# Reshaping a nanobody against a bacterial DUF4258 protein

The target is a bacterial protein containing a DUF4258 domain.

Target sequence: MPEVREKIVWSLHAIKKLRIEGLRKKEVETSLKECIIIEDYSMEGRPFPGCLVLGFINSTPVHSVIAIDKDFDRIFVITVYKPSLERWEYDWKTRKKQN

The site spans strand residues Val9, Trp10, Phe76 and Ile78, Ser11 and the helical Leu12 and His13, a loop from Gly45 to Phe48, and a patch formed by Asp69, Asp71, Phe72 and Arg74. The binder is a 114-residue nanobody.

Starting design: DVQLQESGGGLVQAGGSLRLSCAASGSVFSGLITGWWRQAPGKEREFVARIINGRITELADSVKGRFTISIDSAENTLALQMNRLKPEDTAVYYCFAFEYGAYWGQGTQVTVSS

Backbone model:
Amino acid sequence: MPEVREKIVWSLHAIKKLRIEGLRKKEVETSLKECIIIEDYSMEGRPFPGCLVLGFINSTPVHSVIAIDKDFDRIFVITVYKPSLERWEYDWKTRKKQN
Amino acid sequence: DVQLQESGGGLVQAGGSLRLSCAASGSVFSGLITGWWRQAPGKEREFVARIINGRITELADSVKGRFTISIDSAENTLALQMNRLKPEDTAVYYCFAFEYGAYWGQGTQVTVSS
Repeated sequence: MPEVREKIVWSLHAIKKLRIEGLRKKEVETSLKECIIIEDYSMEGRPFPGCLVLGFINSTPVHSVIAIDKDFDRIFVITVYKPSLERWEYDWKTRKKQN
Repeated sequence: DVQLQESGGGLVQAGGSLRLSCAASGSVFSGLITGWWRQAPGKEREFVARIINGRITELADSVKGRFTISIDSAENTLALQMNRLKPEDTAVYYCFAFEYGAYWGQGTQVTVSS
């Protein structure tokens, strides 16, 4: 079998979050194909540029924190969750202000 | 707050070997990425070797076949065995761990004389 390099590598934490959130790995991966970057963490001095992205599984919003692995042309999924209206506006992209 | 401390650097002749070690104050070496990066004078810090999710080993092309990375879970240490060293390997070597945030050691100097 020819060796195939994985394009998406999941942290063990993110895999645990799939179960906690009731999300399926493959569906989250599909949601990343047309996701929108909503927060850019590249300026935080990390060796792996990172961002928070918004994607959808059907009508359900899903947030993923990903990091870029330039050396191997792939991404890491750091965590995933379903955003809540306690912390996010109805657009799922704007954080609510803290009172 | 995790502290990383490298040891084992020094001066060695080309063709020689060194073994670097990194001790951690917390349990970080089973995280997403742990490994070694290096920085030569006037150059950017570059990837050398890493272990992903405590299991998958990856090496930079320039060190494949010469360097080996490993974790000693009992001692909570990360090691880099460097064989057949070349002057081009001269750099400060940094221990690194990444999960939610990046943790860097202070670095250990490796100097390879021709």

Numbering runs sequentially along each chain, with no antibody scheme. Swaps are always in the binder, and the contact partners named are always in the target. All structures and binding effects here are computed and still need testing at the bench.

## E58W/Y100R

Glu58 in CDR2 pairs with Arg74 and touches Phe72, while Tyr100 in CDR3 hydrogen-bonds to His13 and contacts Ile78. For this mutant, predicted binding deteriorates sharply. No reliable pose emerges, so the lost salt bridge and the lost aromatic ring are both suspects.

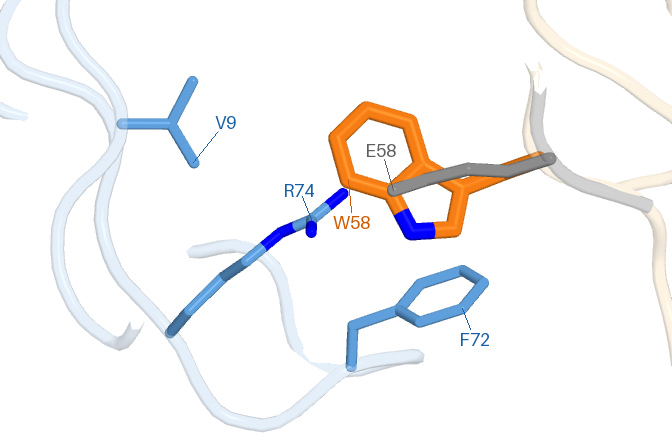
E58W laid onto the earlier pose near Val9, Phe72 and Arg74, with the old side chain gray, the new one orange and target residues blue. Each close-up shows one of several predicted models, with close polar atoms joined by dashes; the text follows the consensus of the predictions, so the two can differ.

## R50W/N53Q

In CDR2, Arg50 forms a salt bridge with Asp69 and rests against Phe72, and Asn53 hydrogen-bonds to the backbone of Trp10 and Leu12. The pair seems to diminish modelled affinity greatly. The pose is uncertain, but tryptophan cannot replace the charge, and glutamine may overshoot the backbone.

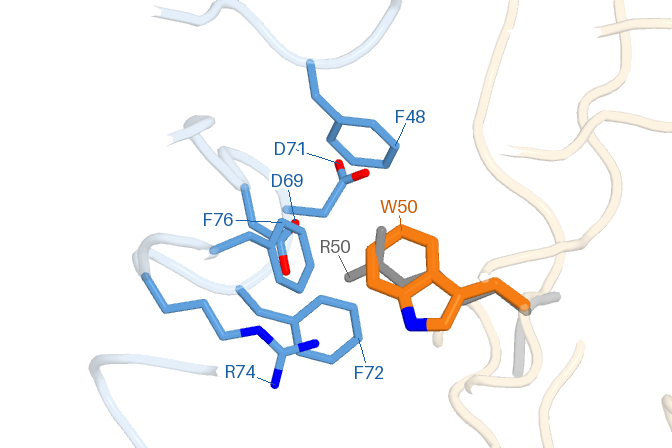
R50W laid onto the earlier pose near Asp69, Asp71 and Phe72.

## F98M

Phe98 in CDR3 lies against Phe48 and Ile78. This mutant is predicted to bring neither gain nor loss, and is set aside. Methionine keeps Phe48 but gives up Ile78, while the binder's Arg50 picks up Phe48. A flexible hydrophobic chain apparently serves as well as the ring.

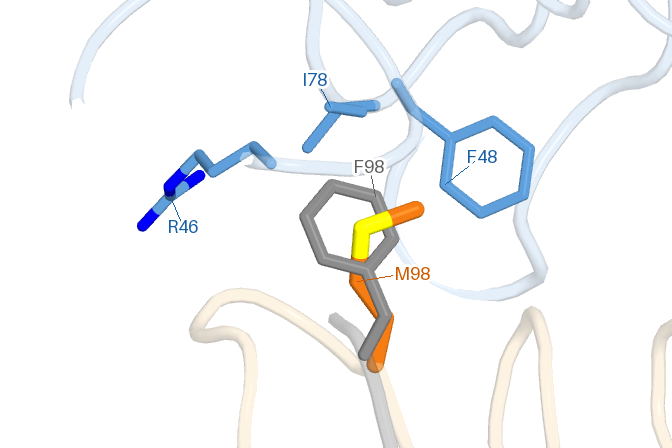
F98M with Arg46, Phe48 and Ile78.

## R50F/N53F

Arg50, the partner of Asp69, and Asn53, which holds the target backbone, both become phenylalanine. Computed binding falls steeply, with no dependable pose. Neither ring can supply the polar bonds it displaces, though the two effects cannot be separated.

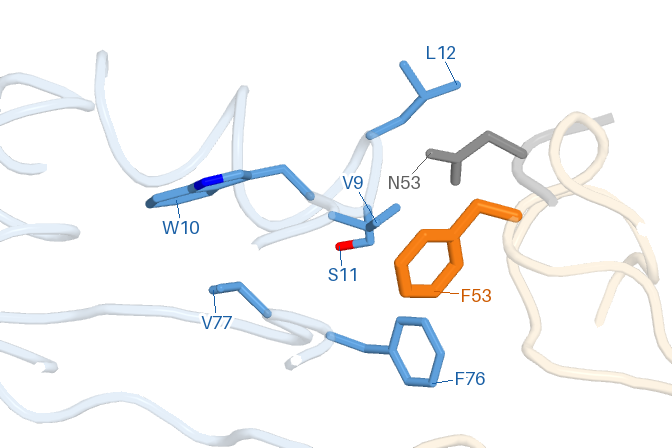
N53F beside Trp10, Ser11 and Leu12.

## S30G/I52V

Ser30 in CDR1 only grazes Leu12, and Ile52 in CDR2 leans on Phe76. Together the swaps seem to enhance predicted affinity, and this becomes the working design.

Gly30 makes no lasting contact, and Val52 just brushes Val9 and Arg74. The binder's Arg50 gains Phe48, while its Tyr100 loses His13. These contacts do not readily explain the gain, although smaller side chains might let the loops settle better.

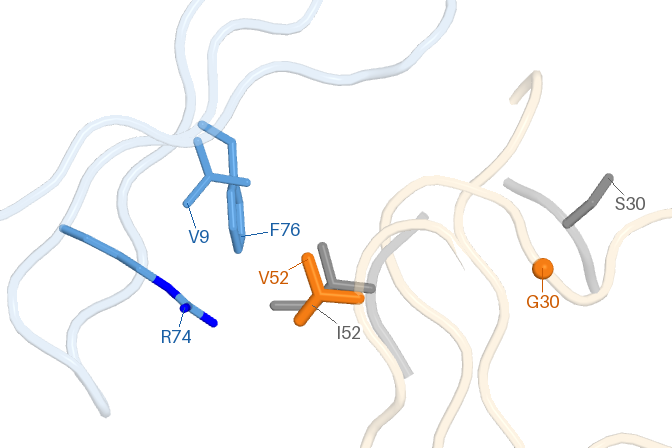
I52V, made with S30G, near Val9, Arg74 and Phe76.

## E58D

Glu58 reaches Arg74 and Phe72, with the like-charged Asp69 nearby. The mutant is expected to bind worse and is dropped. Aspartate keeps both partners, but the binder's Trp37 and Arg50 lose Phe48, and its Phe47 loses Asp71. Holding the salt bridge with a shorter chain may pull these neighbors out of place, despite new CDR3 contacts.

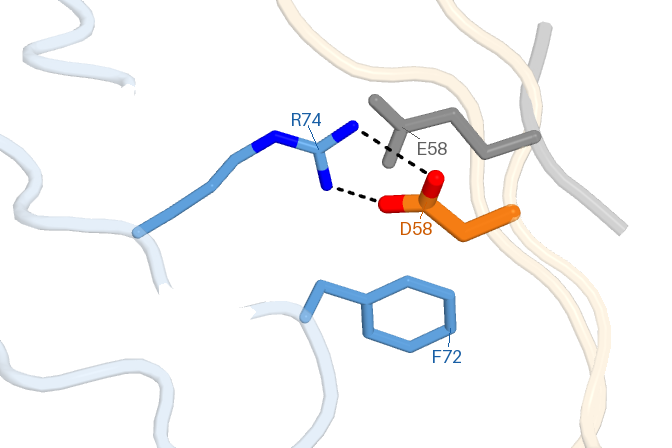
E58D with Phe72 and Arg74.

## I33M/N53Y

Ile33 in CDR1 sits against Phe48 and Phe76, and Asn53 bonds to the Trp10 backbone. For this mutant, modelled binding deteriorates badly. No trustworthy pose is found; tyrosine may be too bulky, or methionine may fit the two rings poorly.

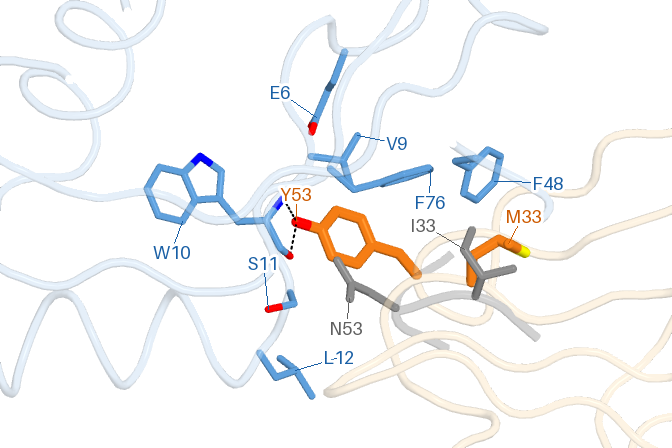
N53Y and I33M near Trp10, Leu12, Phe48 and Phe76.

## L32I/I33K

Leu32 in CDR1 touches Ser11 and Phe76, next to the aromatic contacts of Ile33. These swaps seem to cut predicted affinity severely and leave the pose unresolved. Burying lysine against two phenylalanines is a plausible cost, though the altered branching at 32 may contribute.

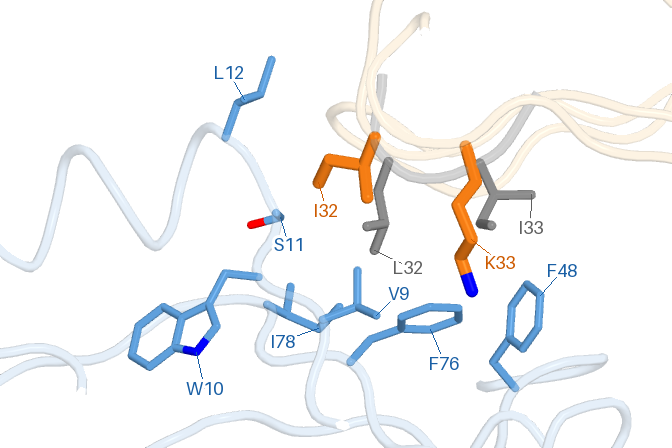
L32I and I33K laid onto the earlier pose near Ser11, Phe48 and Phe76.

## V52I/N53Q

Val52 skims Val9 and Arg74, while Asn53 holds the Trp10 backbone. This mutant is discarded, with far weaker binding predicted. Ile52 regains Phe76, and Gln53 keeps the hydrogen bond and adds Val9, but the binder's Phe47 and Arg50 both lose Asp71. The extra bulk may displace CDR2 and its neighbors.

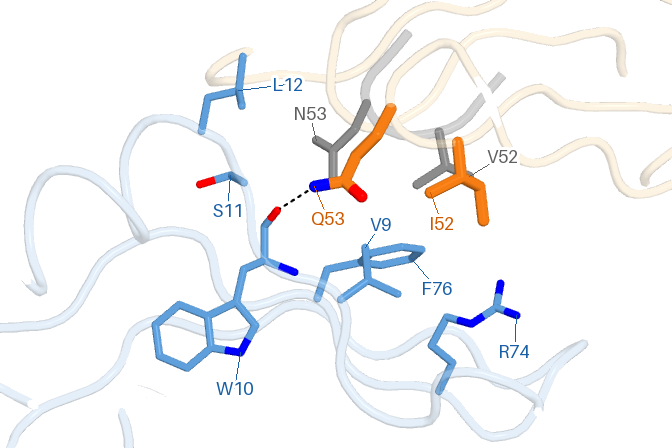
N53Q and V52I near Val9, Trp10 and Phe76.

## I33S

Ile33, which spans Phe48 and Phe76, now changes alone. Computed binding drops heavily. Serine hardly reaches Phe48, and the binder's Trp37 and Arg50 lose that ring too. Isoleucine probably anchors a hydrophobic cluster that a small polar group cannot support.

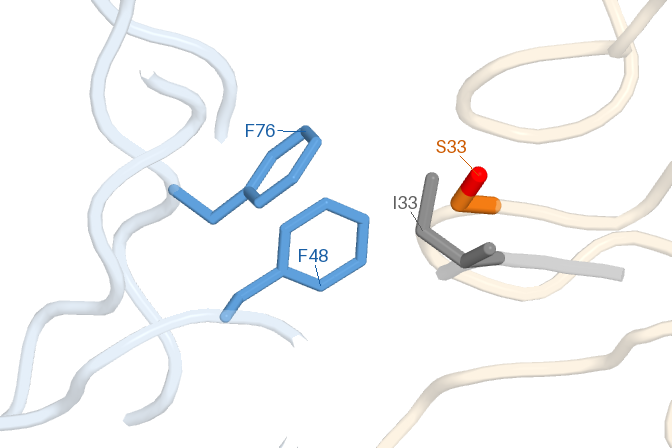
I33S with Phe48 and Phe76.

## F98N

In the working design, Phe98 rests on Ile78. The swap seems to diminish modelled affinity. Asparagine finds no stable partner, which, set beside the tolerated methionine, suggests that this position needs hydrophobic reach.

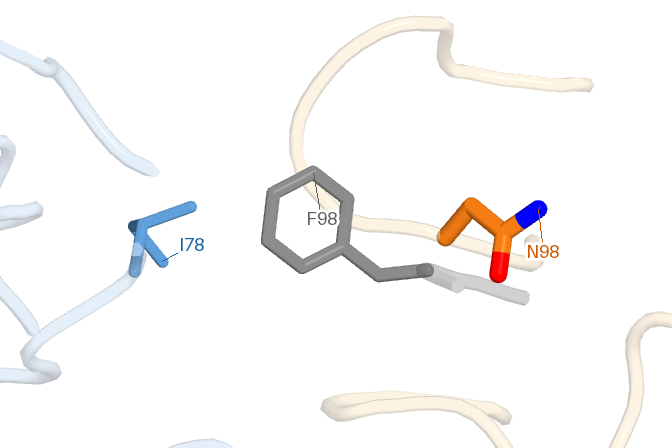
F98N beside Ile78.

## F98M/E99D

Phe98 contacts Ile78, while its CDR3 neighbor Glu99 has no consistent partner. This mutant is predicted to bind better and becomes the working design.

Met98 lies against Phe48, and Asp99 tucks against Ser11 and Leu12, hydrogen-bonding to the backbone of Leu12 and His13. The binder's Tyr100 also recovers contact with His13. A short carboxylate suits the exposed backbone NH groups at the start of a helix. Since F98M alone was neutral earlier, Asp99 is the likelier contributor, though that was in a different background.

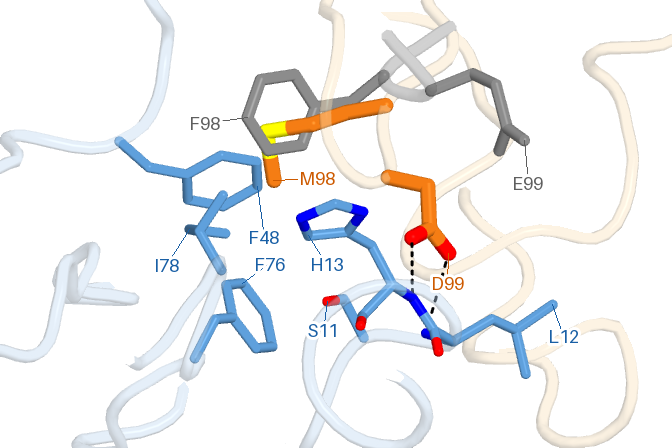
F98M and E99D with Ser11, Leu12, His13 and Phe48.

## D99G

Asp99 holds the backbone of Leu12 and His13. For the glycine mutant, predicted binding weakens. Those hydrogen bonds vanish, leaving only a faint touch on Ile78, which supports a real role for the aspartate side chain.

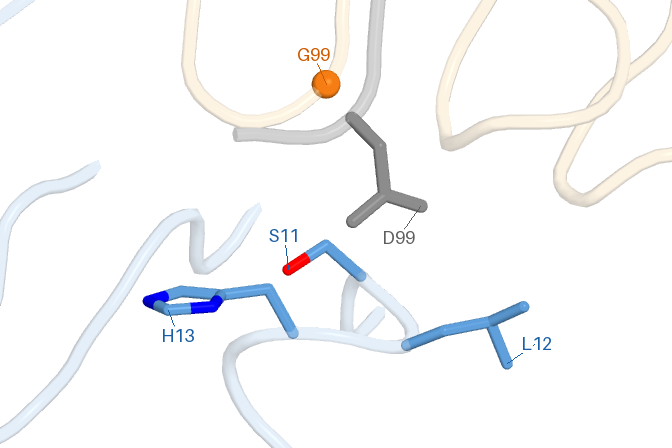
D99G near Ser11, Leu12 and His13.

## R50D/Y100R

Arg50 now pairs with both Asp69 and Asp71 and contacts Phe48 and Phe72; Tyr100 touches His13 and Thr79. The swaps seem to reduce computed affinity drastically.

Asp50 pairs with Arg74 instead, Arg100 moves to Arg46 and Val65, and the binder's Asn53 loses its bond to Trp10. An acid facing two aspartates is probably costly, although the swap at 100 may share the blame.

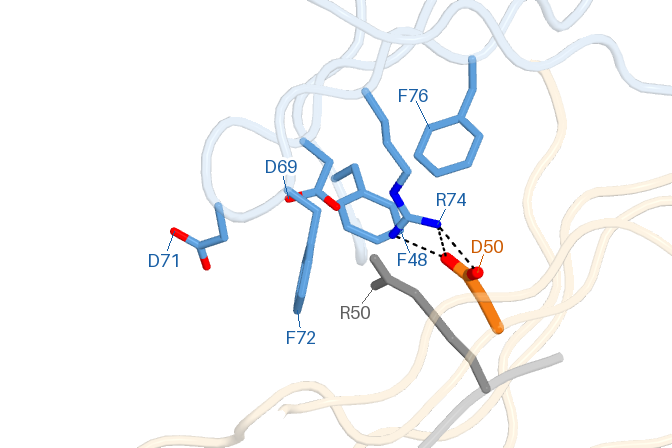
R50D among Asp69, Asp71, Phe72 and Arg74.

## G101D

Gly101 in CDR3 makes no persistent contact. The mutant is kept as the working design, with tighter binding predicted. Aspartate only just reaches Arg46, so loose electrostatic attraction may help, but no salt bridge is seen.

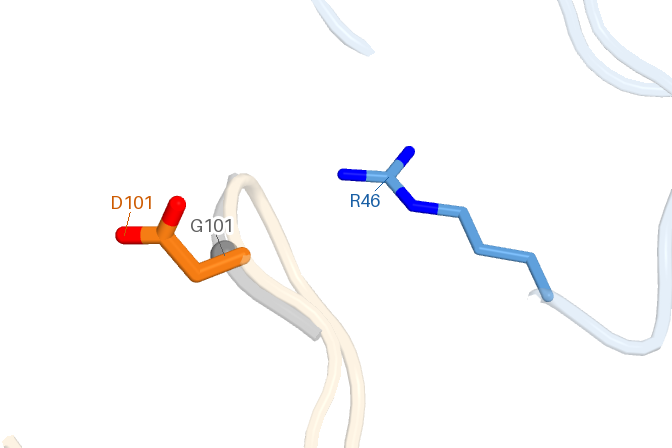
G101D beside Arg46.

## Y100H

Tyr100 lies against His13 and Thr79. With histidine, modelled binding stays about the same, and the working design stands. The smaller ring keeps His13, suggesting that the Thr79 contact adds little.

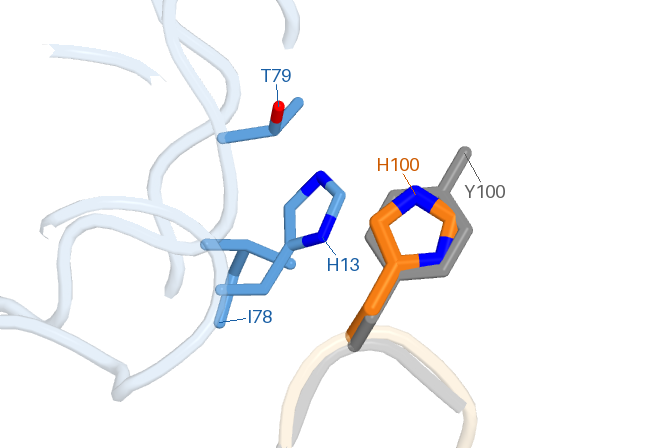
Y100H with His13, Ile78 and Thr79.

## E58Y/L59N

Glu58 pairs with Arg74 and touches Phe72, which Leu59 in CDR2 merely grazes. These swaps seem to lower predicted affinity. Tyr58 contacts both residues and hydrogen-bonds to Arg74, while Asn59 holds nothing. A neutral hydrogen bond may be a poor trade for the salt bridge, but neither swap is isolated.

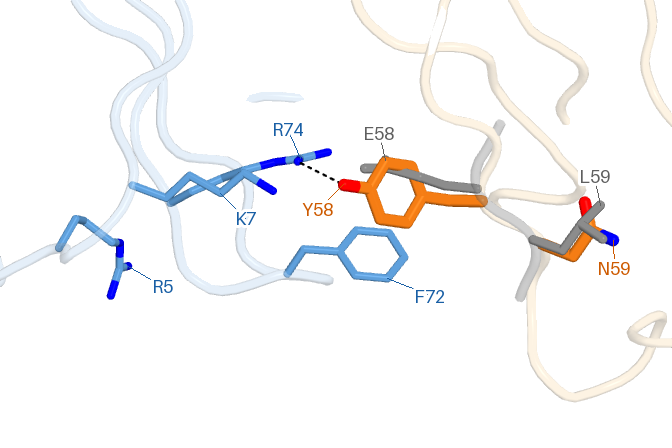
E58Y and L59N near Phe72 and Arg74.

## L32K/R50N

Leu32 covers Ser11 and Phe76, and Arg50 bridges Asp69 and Asp71. This mutant is rejected, as its predicted binding is far poorer. The pose shifts, Lys32 finds no steady partner, and Asn50 hydrogen-bonds only to Arg74. Losing a hydrophobic contact and two salt bridges together probably unseats the binder.

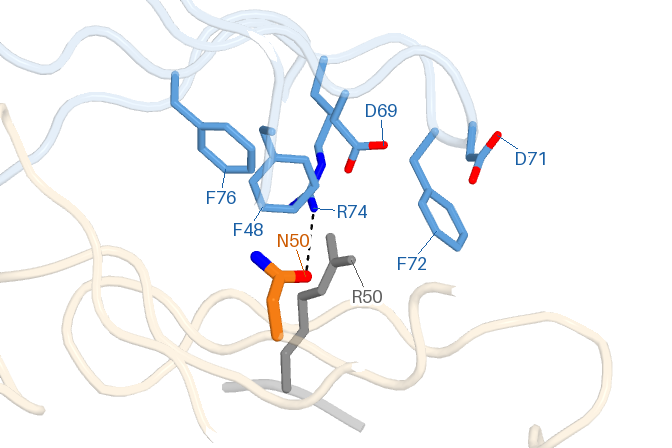
R50N among Asp69, Asp71, Phe72 and Arg74.

## The final design

The best design carries S30G/I52V/F98M/E99D/G101D. It is predicted to bind far better than the start, with a confidently modelled interface.

Final sequence: DVQLQESGGGLVQAGGSLRLSCAASGSVFGGLITGWWRQAPGKEREFVARIVNGRITELADSVKGRFTISIDSAENTLALQMNRLKPEDTAVYYCFAMDYDAYWGQGTQVTVSS

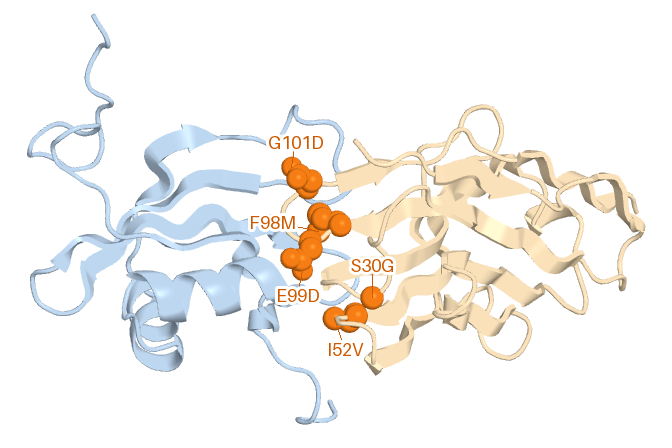
The final complex, with the target pale blue, the binder pale orange and the changed side chains as orange spheres.

## What this target wants from a binder

The predictions favor hydrophobic cover for the target's Pro47, Phe48 and Phe76. The binder's Ile33 has the clearest support, alongside methionine or phenylalanine at 98. Its Leu32, Trp37, Phe96 and Trp104 complete that surface, though none is tested alone.

They also favor matched charges around the target's Phe72, with the binder's Arg50 facing Asp69 and Asp71, and the full length of its Glu58 reaching Arg74. Short polar side chains suit the target backbone: Asn53 at Trp10, and Asp99 at Leu12 and His13. Every mutant that replaces Arg50 or Asn53 fares far worse in the models, although each carries a second swap.

At the binder's edges, the predictions favor aspartate at 101 and Gly30 together with Val52, and accept tyrosine or histidine at 100. They argue against polar residues at 33 or 98, shortening Glu58, stripping the side chain from 99 and, less directly, added bulk at 53 or loss of the positive charge at 50.